One glutamate, close to the end of the last helix in the target's site, stands out because several parts of the starting antibody converge on it. The target is the sulfur reduction protein DsrE from an unclassified Candidatus Bathyarchaeota, and the chain shown may be one domain of it. The binder is an antibody Fv with a heavy chain (HC) and a light chain (LC), each numbered straight along its own sequence.

Target sequence: MHFLFIISNPRLLIHLLGIAQASKEREHEVTIFFNEESVKLLLDHSALRGLEADMLACVTACEYSGIQEKDFVDGARMTSLGEVITIMEEADRTLFLG

Starting antibody, HC then LC: VH: EVQLQESGPSLVKPSQTLSLTCSVTGDSVTNFGVSWIRKFPGNKLEYMGYISKSGSTTYHPSLKSRISITRDTSKNQYYLQLNSVTTEDTATYYCASLYRYVWGAGTTVTVSS VL: DIVLTQSPATLSVTPGDSVSLSCRASQSVYKNLHWYQQKSHESPRLLIKYVNQRMSGIPSRFSGSGSGTDFTLSINSVETEDFGMYFCQQVFELPLTFGGGTKLEIK

Predicted structure:
């Protein structure tokens, strides 16, 4: 199955990591969209160490916070809401974390 | 493994409606969406539109007035309808799941008198 | 619409040469760019997604780089099976758009 996690509250990172890991252990495909203040999590290489997921960041949130794509953990990229809506349409489950 | 195959007429007259079918094996059309893409003579590729697994459609603005993308879940098929064709619609037409990175083999349609 | 401009239009090489194909976007697409190969009478084949993520089964002689507006597909030591068309595609925003292609042909 393909899961899309949308995280807007960075305080929910631990919950995200637990659910994402459990999903990968069941051989599900995981995509994580970091929105609003959560885009800052993509600058923390140690906090995301070992996470196996496609990681997407909201372009608008990153621009507002002065964050550049070159500073992200490996495997993360910026994208538009248009792509995220398409991924949501194709995913089997979408979970919102705050 | 999902497989996609386009079918339909190879010749259509100007002003008529072009109708193509995308037949799906290996999964249900309710589990994924497809895009229609065409390749013109001269190798230009154009994204035409998309139908989601829920049946929602999105069309390229330049085609919006004459395109329709539909599906039949009982036949496990997607359909492309393009109204009022001209010779400029001559192309190879593909259905593709861009999300799953799967393309059909393509079908060439010539619009000519 | 985001315009993707590929250069050169045709690239003539001898097997064993190393080559680079260029794709330039009319605005930043960040890393939201794919590379396809299309051989005669075949459908497009995705080689590399999101700039540099090589698809399963694609030989390691293919690599991609770039971000923003400037992207490169590199083929190290071209083999005879590599001749054909190469297209870039942006997946940043709708409508999705493709480059005009580069034809890789034998010299």
């Amino acid at each position: 199955m393909h899961f899309l996690f949308i995280i807007s509250n960075p305080r929910l990172l631990i919950h995200l990591l637990g659910i994402a890991q459990a999903s990968k252990e069941r051989e599900h495909e995981v995509t994580i969209f970091f929105n609003e203040e959560s885009v800052k999590l993509l600058l923390d290489h140690s906090a995301l160490r070992g996470l196996e997921a496609d990681m997407l960041a909201c372009v608008t949130a990153c621009e507002y916070s002065g964050i550049q794509e070159k500073d992200f953990v490996d495997g993360a990229r910026m994208t538009s809401l248009g792509e995220v809506i398409t991924i949501m349409e194709e995913a089997d489950r979408t979970l919102f974390l705050g | 493994e999902v497989q996609l195959q386009e079918s339909g007429p190879s010749l259509v007259k100007p002003s008529q409606t072009l109708s193509l079918t995308c037949s799906v094996t290996g999964d249900s059309v309710t589990n994924f969406g497809v895009s229609w893409i065409r390749k013109f003579p001269g190798n230009k590729l154009e994204y035409m539109g998309y139908i989601s697994k829920s049946g929602s459609t999105t069309y390229h603005p330049s085609l919006k007035s004459r395109i329709s993308i539909t599906r039949d879940t009982s036949k496990n098929q997607y359909y492309l309808q393009l109204n009022s064709v001209t010779t400029e619609d001559t192309a190879t037409y593909y259905c593709a799941s861009l999300y799953r990175y799967v393309w059909g083999a393509g079908t060439t349609v010539t619009v000519s008198s | 619409d985001i315009v993707l401009t590929q250069s050169p239009a045709t690239l003539s090489v001898t097997p064993g040469d190393s080559v680079s194909l260029s794709c330039r976007a009319s605005q930043s697409v960040y890393k939201n760019l794919h590379w396809y190969q299309q051989k005669s009478h075949e459908s497009p084949r995705l080689l590399i997604k999101y700039v540099n993520q090589r698809m399963s089964g694609i030989p390691s002689r293919f690599s991609g780089s770039g971000s923003g507006t400037d992207f490169t597909l590199s083929i190290n030591s071209v083999e005879t099976e590599d001749f054909g068309m190469y297209f870039c595609q942006q997946v940043f925003e709708l409508p999705l758009t493709f480059g005009g292609g580069t034809k890789l042909e034998i010299k």

That glutamate is E90. Residues marked HC or LC belong to the binder; unmarked ones belong to the target. In the starting model, E90 sits in an acidic stretch with E89 and D92, and it is met by HC G33, HC Y50, HC K53 and HC Y99. The LC covers a neighboring area that includes V59, E69, R77, M78, T79 and S80. Both the complexes and the binding outcomes described here are computer predictions, not laboratory measurements. Each trial changes the best design so far, called the baseline.

What happens in the first trial, when the replacement is HC K53L? In the second heavy-chain loop, HC K53 hydrogen-bonds to the backbone of E90 and A91, packs against E90 and forms a salt bridge with D92.

Prediction: the replacement is predicted to be strongly damaging, and the baseline stays as it is. The model gives no dependable placement for the leucine, so its contacts cannot be read. A likely reason is that leucine offers no charge to this acidic stretch.

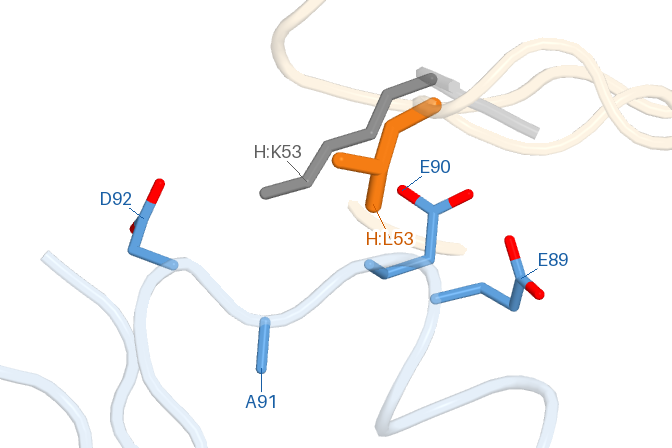
HC K53L, with the old side chain gray, the new one orange and target residues E89, E90, A91 and D92 blue; the variant is laid onto the earlier design's pose. Here and below, any dashes link polar atoms that lie close in one sampled model; the text goes by what most predictions agree on, which may be fewer bonds.

What if four replacements arrive together: HC S52G, LC Y30F, LC Y50Q and LC V91F? HC S52 hydrogen-bonds to and packs on E89. LC Y30 packs on V59 and M78 and hydrogen-bonds to E63. LC Y50 hydrogen-bonds to R77 and E83 and packs on R77, while LC V91 only grazes E83.

Prediction: the set is predicted to be plainly advantageous, and all four replacements enter the baseline. LC F30 now packs on V59, E69 and M78, LC Q50 still packs on R77, and LC F91 packs on R77 and E83. HC G52 hardly meets E89, but HC Y50 now packs there and HC S54 adds a backbone hydrogen bond to it. HC K53 loses its bond to the E90 backbone and its salt bridge with D92. The larger LC F91 may help by covering more surface, though the trial cannot separate the four effects.

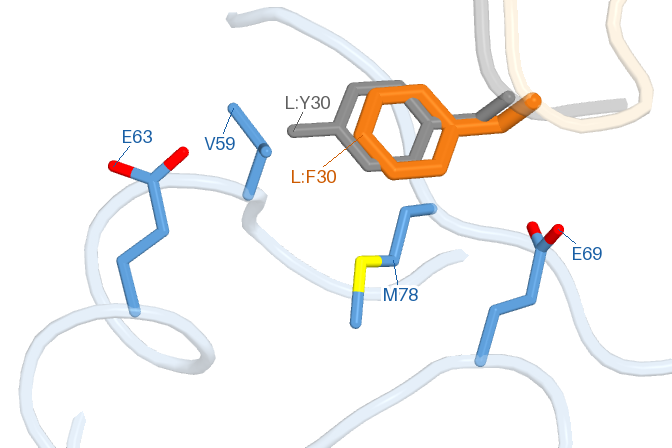
LC Y30F beside target residues V59, E63, E69 and M78.

Can the site accept HC Y50N, HC S54Y, LC F30T and LC F91D? HC Y50 packs on T86, E89 and E90 and hydrogen-bonds to E90. HC S54 bonds to E89 through both backbone and side chain. LC F30 packs on V59, E69 and M78, and LC F91 on R77 and E83.

Prediction: together they are predicted to be strongly damaging, so the baseline is unchanged. No reliable pose emerges to show new contacts. Three aromatic side chains give way to smaller polar ones, which plausibly costs packing, but no single replacement can be blamed.

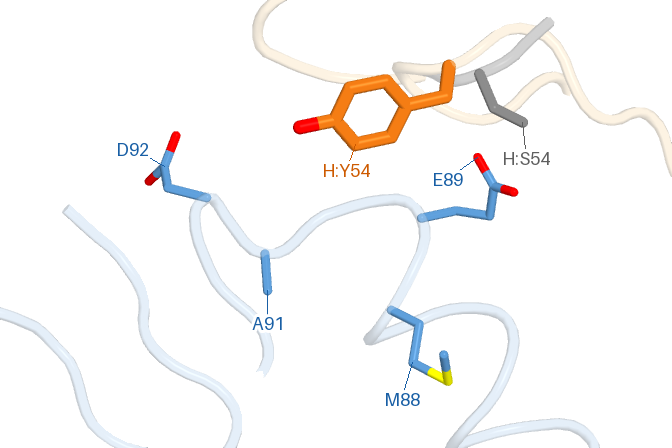
HC S54Y, laid onto the earlier design's pose, near target residues M88, E89, A91 and D92.

How does the design fare with HC Y99Q, LC K31F and LC F91M? HC Y99, in the third heavy-chain loop, packs on T86 and E90. LC K31 packs on E69, and LC F91 on R77 and E83.

Prediction: a strongly damaging result is predicted, and the baseline holds. The new side chains have no trustworthy positions in the model. Glutamine lacks the aromatic ring of HC Y99, which may be part of the loss; the other two replacements could matter as much.

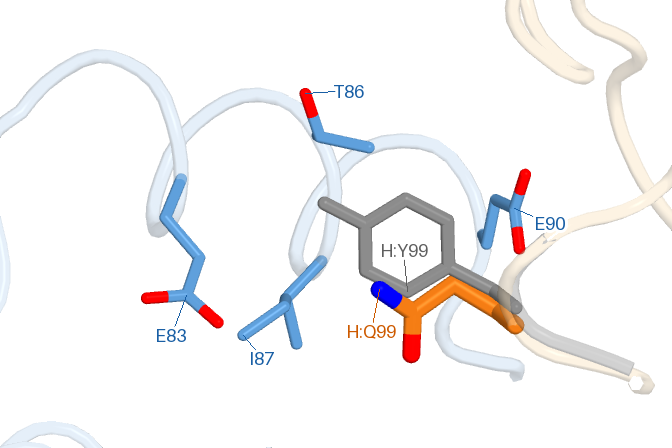
HC Y99Q near target residues E83, T86, I87 and E90.

What follows from HC G33H, HC K53E, LC F30T and LC F92W? HC G33 makes a backbone hydrogen bond to E90. HC K53 now pairs backbone to backbone with E89, packs on it and hydrogen-bonds to the backbone of A91. LC F30 packs on V59, E69 and M78. LC F92 packs on T79 and S80 and makes a backbone hydrogen bond to S80.

Prediction: this combination is predicted to be strongly damaging and is not kept. Again the modelled interface is too uncertain to interpret. HC K53E puts a negative charge among E89, E90 and D92, where repulsion is a reasonable suspicion, although the four effects remain mixed.

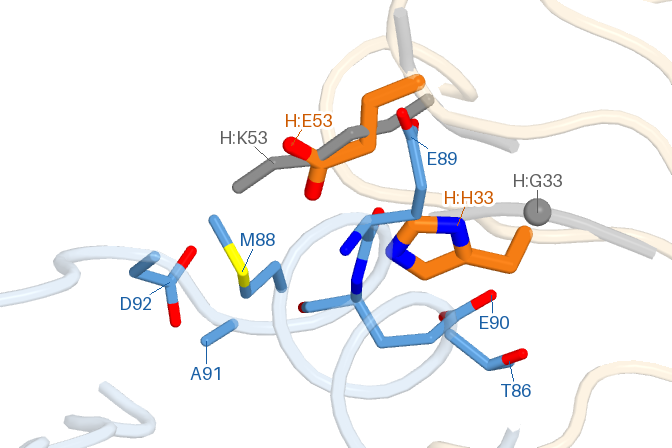
HC K53E and HC G33H, laid onto the earlier design's pose, near target residues T86, M88, E89, E90, A91 and D92.

What does HC F32R do on its own? HC F32, in the first heavy-chain loop, makes only slight contact with E90.

Prediction: the replacement is predicted to be plainly advantageous, and HC R32 joins the baseline. The arginine side chain hydrogen-bonds to the backbone of E90, packs on E90 and forms a salt bridge with D92. Its positive charge probably suits this acidic stretch better than phenylalanine does.

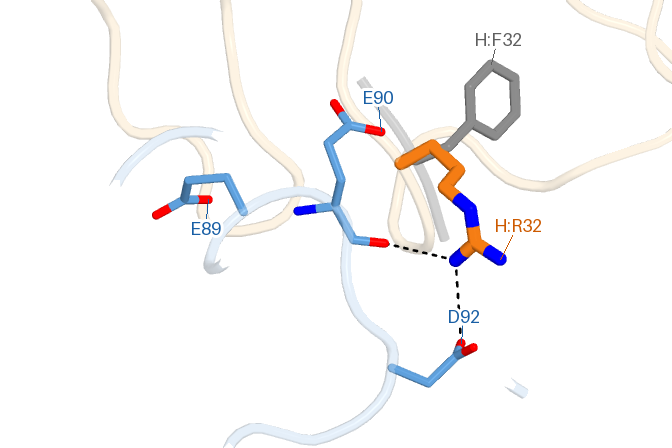
HC F32R near target residues E89, E90 and D92.

What about HC V34L, LC E93Q and LC L94K together? HC V34 and LC L94 have no steady contact with the target, and LC E93 only brushes S80.

Prediction: the trio is predicted to be plainly advantageous, and all three replacements are carried forward. Yet the new contacts are slight: HC L34 grazes E90, LC Q93 still brushes S80, and LC K94 lightly meets G82 and T86. These touches do not explain the gain. Removing a negative charge and adding a positive one may favor an acidic surface, but that is only an inference.

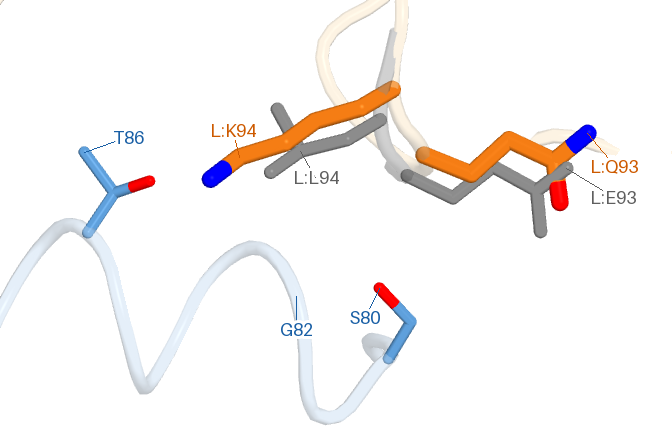
LC L94K and LC E93Q near target residues S80, G82 and T86.

Does the baseline bear HC N31H, HC Y50H, LC Q50W and LC K94Y? HC N31 grazes E90. HC Y50 packs on T86, E89 and E90 and hydrogen-bonds to E90. LC Q50 packs on R77, and LC K94 lightly meets G82 and T86.

Prediction: the group is predicted to be strongly damaging, leaving the baseline in place. LC W50 still packs on R77 and LC Y94 gains a hydrogen bond to T86, while HC H31 grazes E90 as before. But HC H50 keeps only slight contact with T86 and E90, HC K53 loses its backbone pairing with E89, and LC F91 no longer packs on R77. Histidine's smaller size at HC 50 may contribute.

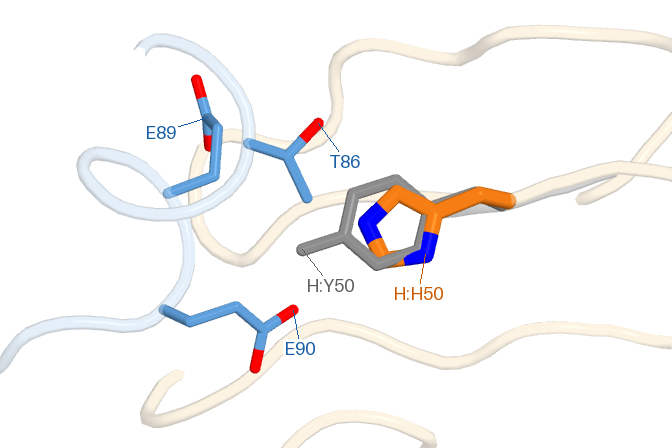
HC Y50H near target residues T86, E89 and E90.

Are HC R32K, HC G52Y and LC F92I acceptable together? HC R32 bonds to the E90 backbone, packs on E90 and bridges to D92. HC G52 hardly reaches E89. LC F92 packs on V59, T79 and S80 and makes a backbone hydrogen bond to S80.

Prediction: they are predicted to be strongly damaging, and none is kept. HC K32 reproduces the listed contacts of the arginine, and HC Y52 packs on T86 and E89. However, LC I92 packs only on T79, keeping its backbone bond to S80. HC Y50 no longer packs on E89, and HC K53 and HC S54 lose backbone bonds to that residue. The bulk of HC Y52 may disturb its neighbors, though the trial does not isolate it.

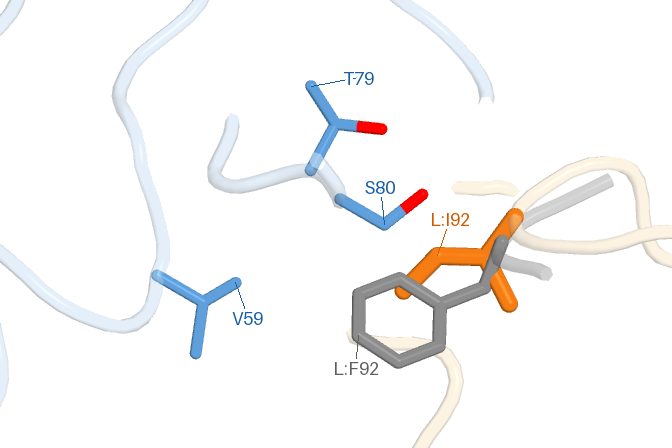
LC F92I near target residues V59, T79 and S80.

What if LC F30Y restores the starting residue at this position? LC F30 packs on V59, E69 and M78.

Prediction: the replacement is predicted to be tolerated, with almost no change, and the baseline keeps phenylalanine. LC Y30 packs on the same three residues. Both side chains are aromatic, so the extra hydroxyl seems to matter little here.

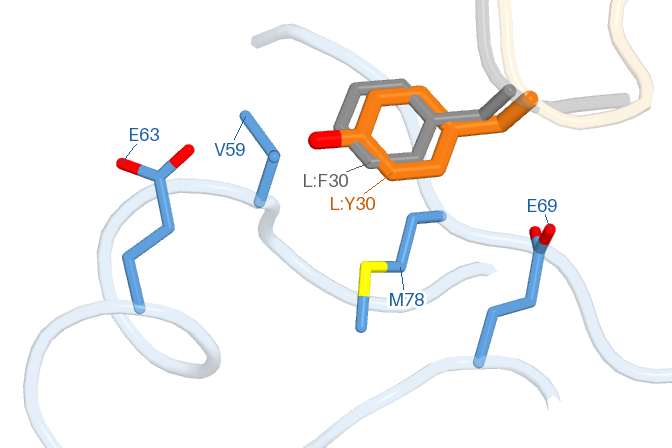
LC F30Y near target residues V59, E63, E69 and M78.

How do HC Y50N, HC K53H, HC S56T and LC F30I fare? HC Y50 packs on T86, E89 and E90 and hydrogen-bonds to E90. HC K53 makes backbone bonds to E89, packs on it and bonds to the A91 backbone. HC S56 hydrogen-bonds to E89, and LC F30 packs on V59, E69 and M78.

Prediction: the set is predicted to be strongly damaging; the baseline does not move. HC N50 bonds to E89, HC H53 keeps the backbone pairing and packs on E90, HC T56 has no steady contact, and LC I30 packs on V59, M78 and T79. LC K31 gains a salt bridge with E69, and LC N32 gains bonds to T79 and S80. Against this, HC S54 loses its bonds to E89 and HC R32 its packing on E90. Asparagine's lack of an aromatic ring at HC 50 is one possible cause among several.

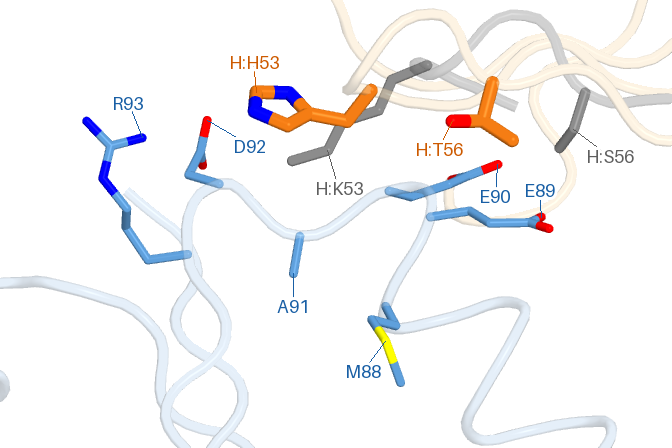
HC K53H and HC S56T near target residues M88, E89, E90, A91, D92 and R93.

What is the effect of HC R32I, HC G52A and LC Q50Y? HC R32 bonds to the E90 backbone, packs on E90 and bridges to D92. HC G52 grazes E89, and LC Q50 packs on R77.

Prediction: a strongly damaging effect is predicted, and the baseline survives intact. HC I32 has no steady target contact. HC A52 packs on E89, LC Y50 both packs on and hydrogen-bonds to R77, and HC K53 regains its salt bridge with D92 and its contacts with E90. HC Y50 loses its packing on T86 and E89, and HC K53 its backbone pairing with E89. Isoleucine's missing charge may weigh heavily, but the combination leaves this unproven.

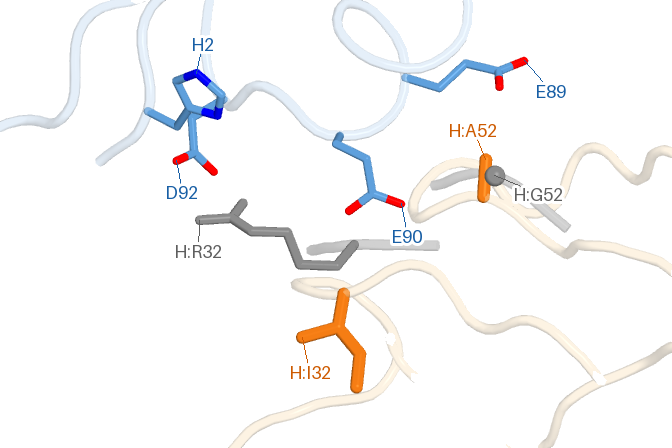
HC R32I and HC G52A near target residues H2, E89, E90 and D92.

Is the side chain of LC F92 needed, as tested by LC F92G? LC F92 packs on V59, T79 and S80, with a backbone hydrogen bond to S80.

Prediction: the replacement is predicted to be damaging, plainly but less severely than the worst combinations, and phenylalanine stays. LC G92 keeps the backbone bond but loses all the packing, and HC K53 loses its backbone pairing with E89. With no side chain, glycine presumably leaves this patch uncovered.

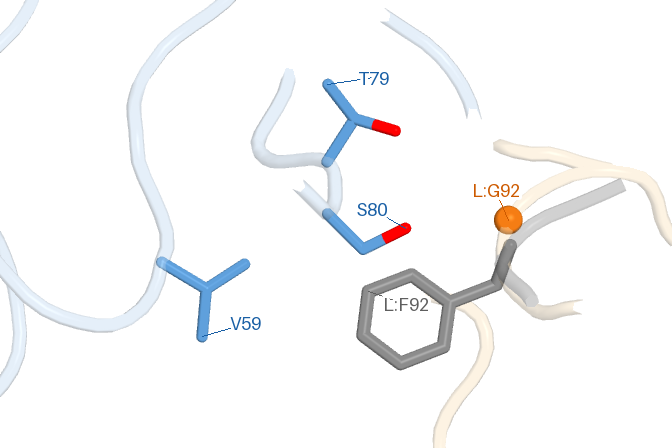
LC F92G near target residues V59, T79 and S80.

Does HC S56A matter? HC S56 hydrogen-bonds to E89.

Prediction: the replacement is predicted to be tolerated, with no real difference, and the baseline retains serine. HC A56 only grazes E89. The hydroxyl's bond therefore appears to add little.

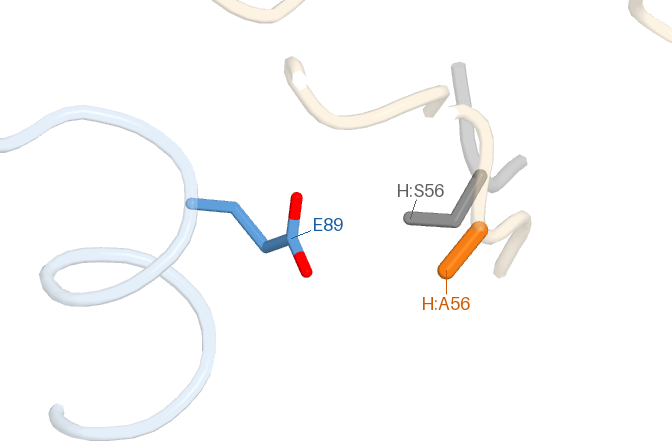
HC S56A near target residue E89.

What happens with HC R32K, HC L34F, HC Y99P and LC N32D? HC R32 holds E90 and D92 as before, while HC L34 grazes E90. HC Y99 hydrogen-bonds to H2 and packs on H2 and E90. LC N32 hydrogen-bonds to R77 and to the backbone of M78.

Prediction: the four are predicted to be strongly damaging, and the baseline remains. The model cannot place them with confidence. Proline removes the aromatic ring at HC 99, a plausible cost, but the individual contributions stay hidden.

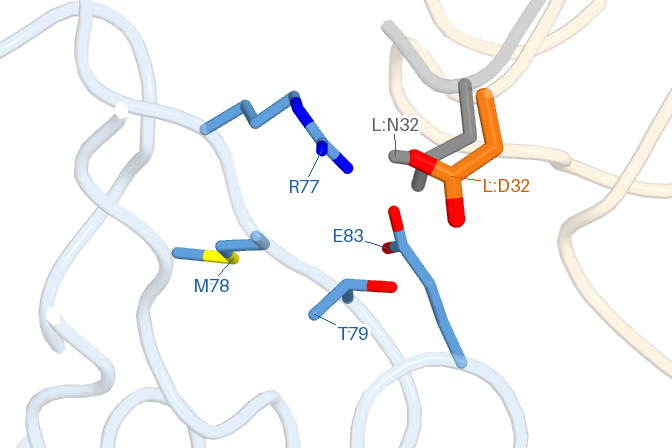
LC N32D, laid onto the earlier design's pose, near target residues R77, M78, T79 and E83.

Can HC Y50L, HC K53G, LC F30M and LC F91A work together? HC Y50 packs on T86, E89 and E90 and bonds to E90. HC K53 makes backbone bonds to E89, packs on it and bonds to the A91 backbone. LC F30 packs on V59, E69 and M78, and LC F91 on R77 and E83.

Prediction: they are predicted to be strongly damaging, and the baseline is kept. No dependable contacts can be described. Glycine at HC 53 has neither lysine's charge nor its reach, which may be part of the problem.

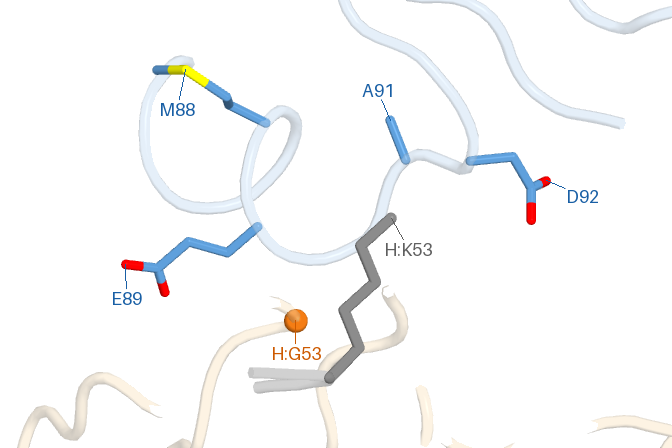
HC K53G near target residues M88, E89, A91 and D92.

Which design ends as the best? It is the baseline after the seventh trial, carrying HC F32R, HC V34L, HC S52G, LC Y30F, LC Y50Q, LC V91F, LC E93Q and LC L94K. It is predicted to be a far better binder than the starting antibody, with a confidently modelled interface.

Best design, HC then LC: VH: EVQLQESGPSLVKPSQTLSLTCSVTGDSVTNRGLSWIRKFPGNKLEYMGYIGKSGSTTYHPSLKSRISITRDTSKNQYYLQLNSVTTEDTATYYCASLYRYVWGAGTTVTVSS VL: DIVLTQSPATLSVTPGDSVSLSCRASQSVFKNLHWYQQKSHESPRLLIKQVNQRMSGIPSRFSGSGSGTDFTLSINSVETEDFGMYFCQQFFQKPLTFGGGTKLEIK

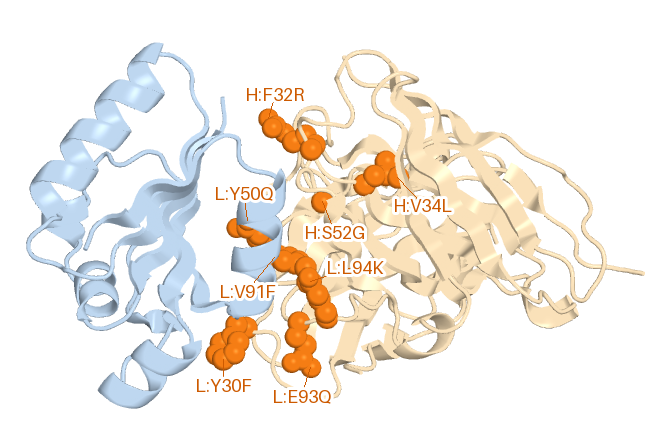
The whole final complex, with the target pale blue, the binder pale orange and the side chains that differ from the start shown as orange spheres.

What, then, does this target want from a binder? The predictions favor positive charge facing E89, E90 and D92. HC 32 gains from arginine; lysine appears there only in failing combinations, so it is not shown to be an equal substitute. HC 53 favors lysine: leucine fails alone, and glutamate, histidine and glycine occur only in failing groups. Tyrosine at HC 50 and HC 99 looks valuable for its aromatic packing and hydrogen bonding, though its alternatives are never tested alone. A small residue seems to suit HC 52, where glycine is part of a favorable set, but this too is unisolated. HC 56 is forgiving, since alanine does as well as serine.

On the LC side, the predictions favor aromatic cover. Position 30 accepts phenylalanine or tyrosine, and position 92 needs more than glycine. Phenylalanine at position 91 and glutamine at position 50 belong to a favorable set, without separate proof. The changes to avoid are negative charge at HC 53 and the loss of aromatic side chains at the core positions, with the caution that most such losses are seen only in combination.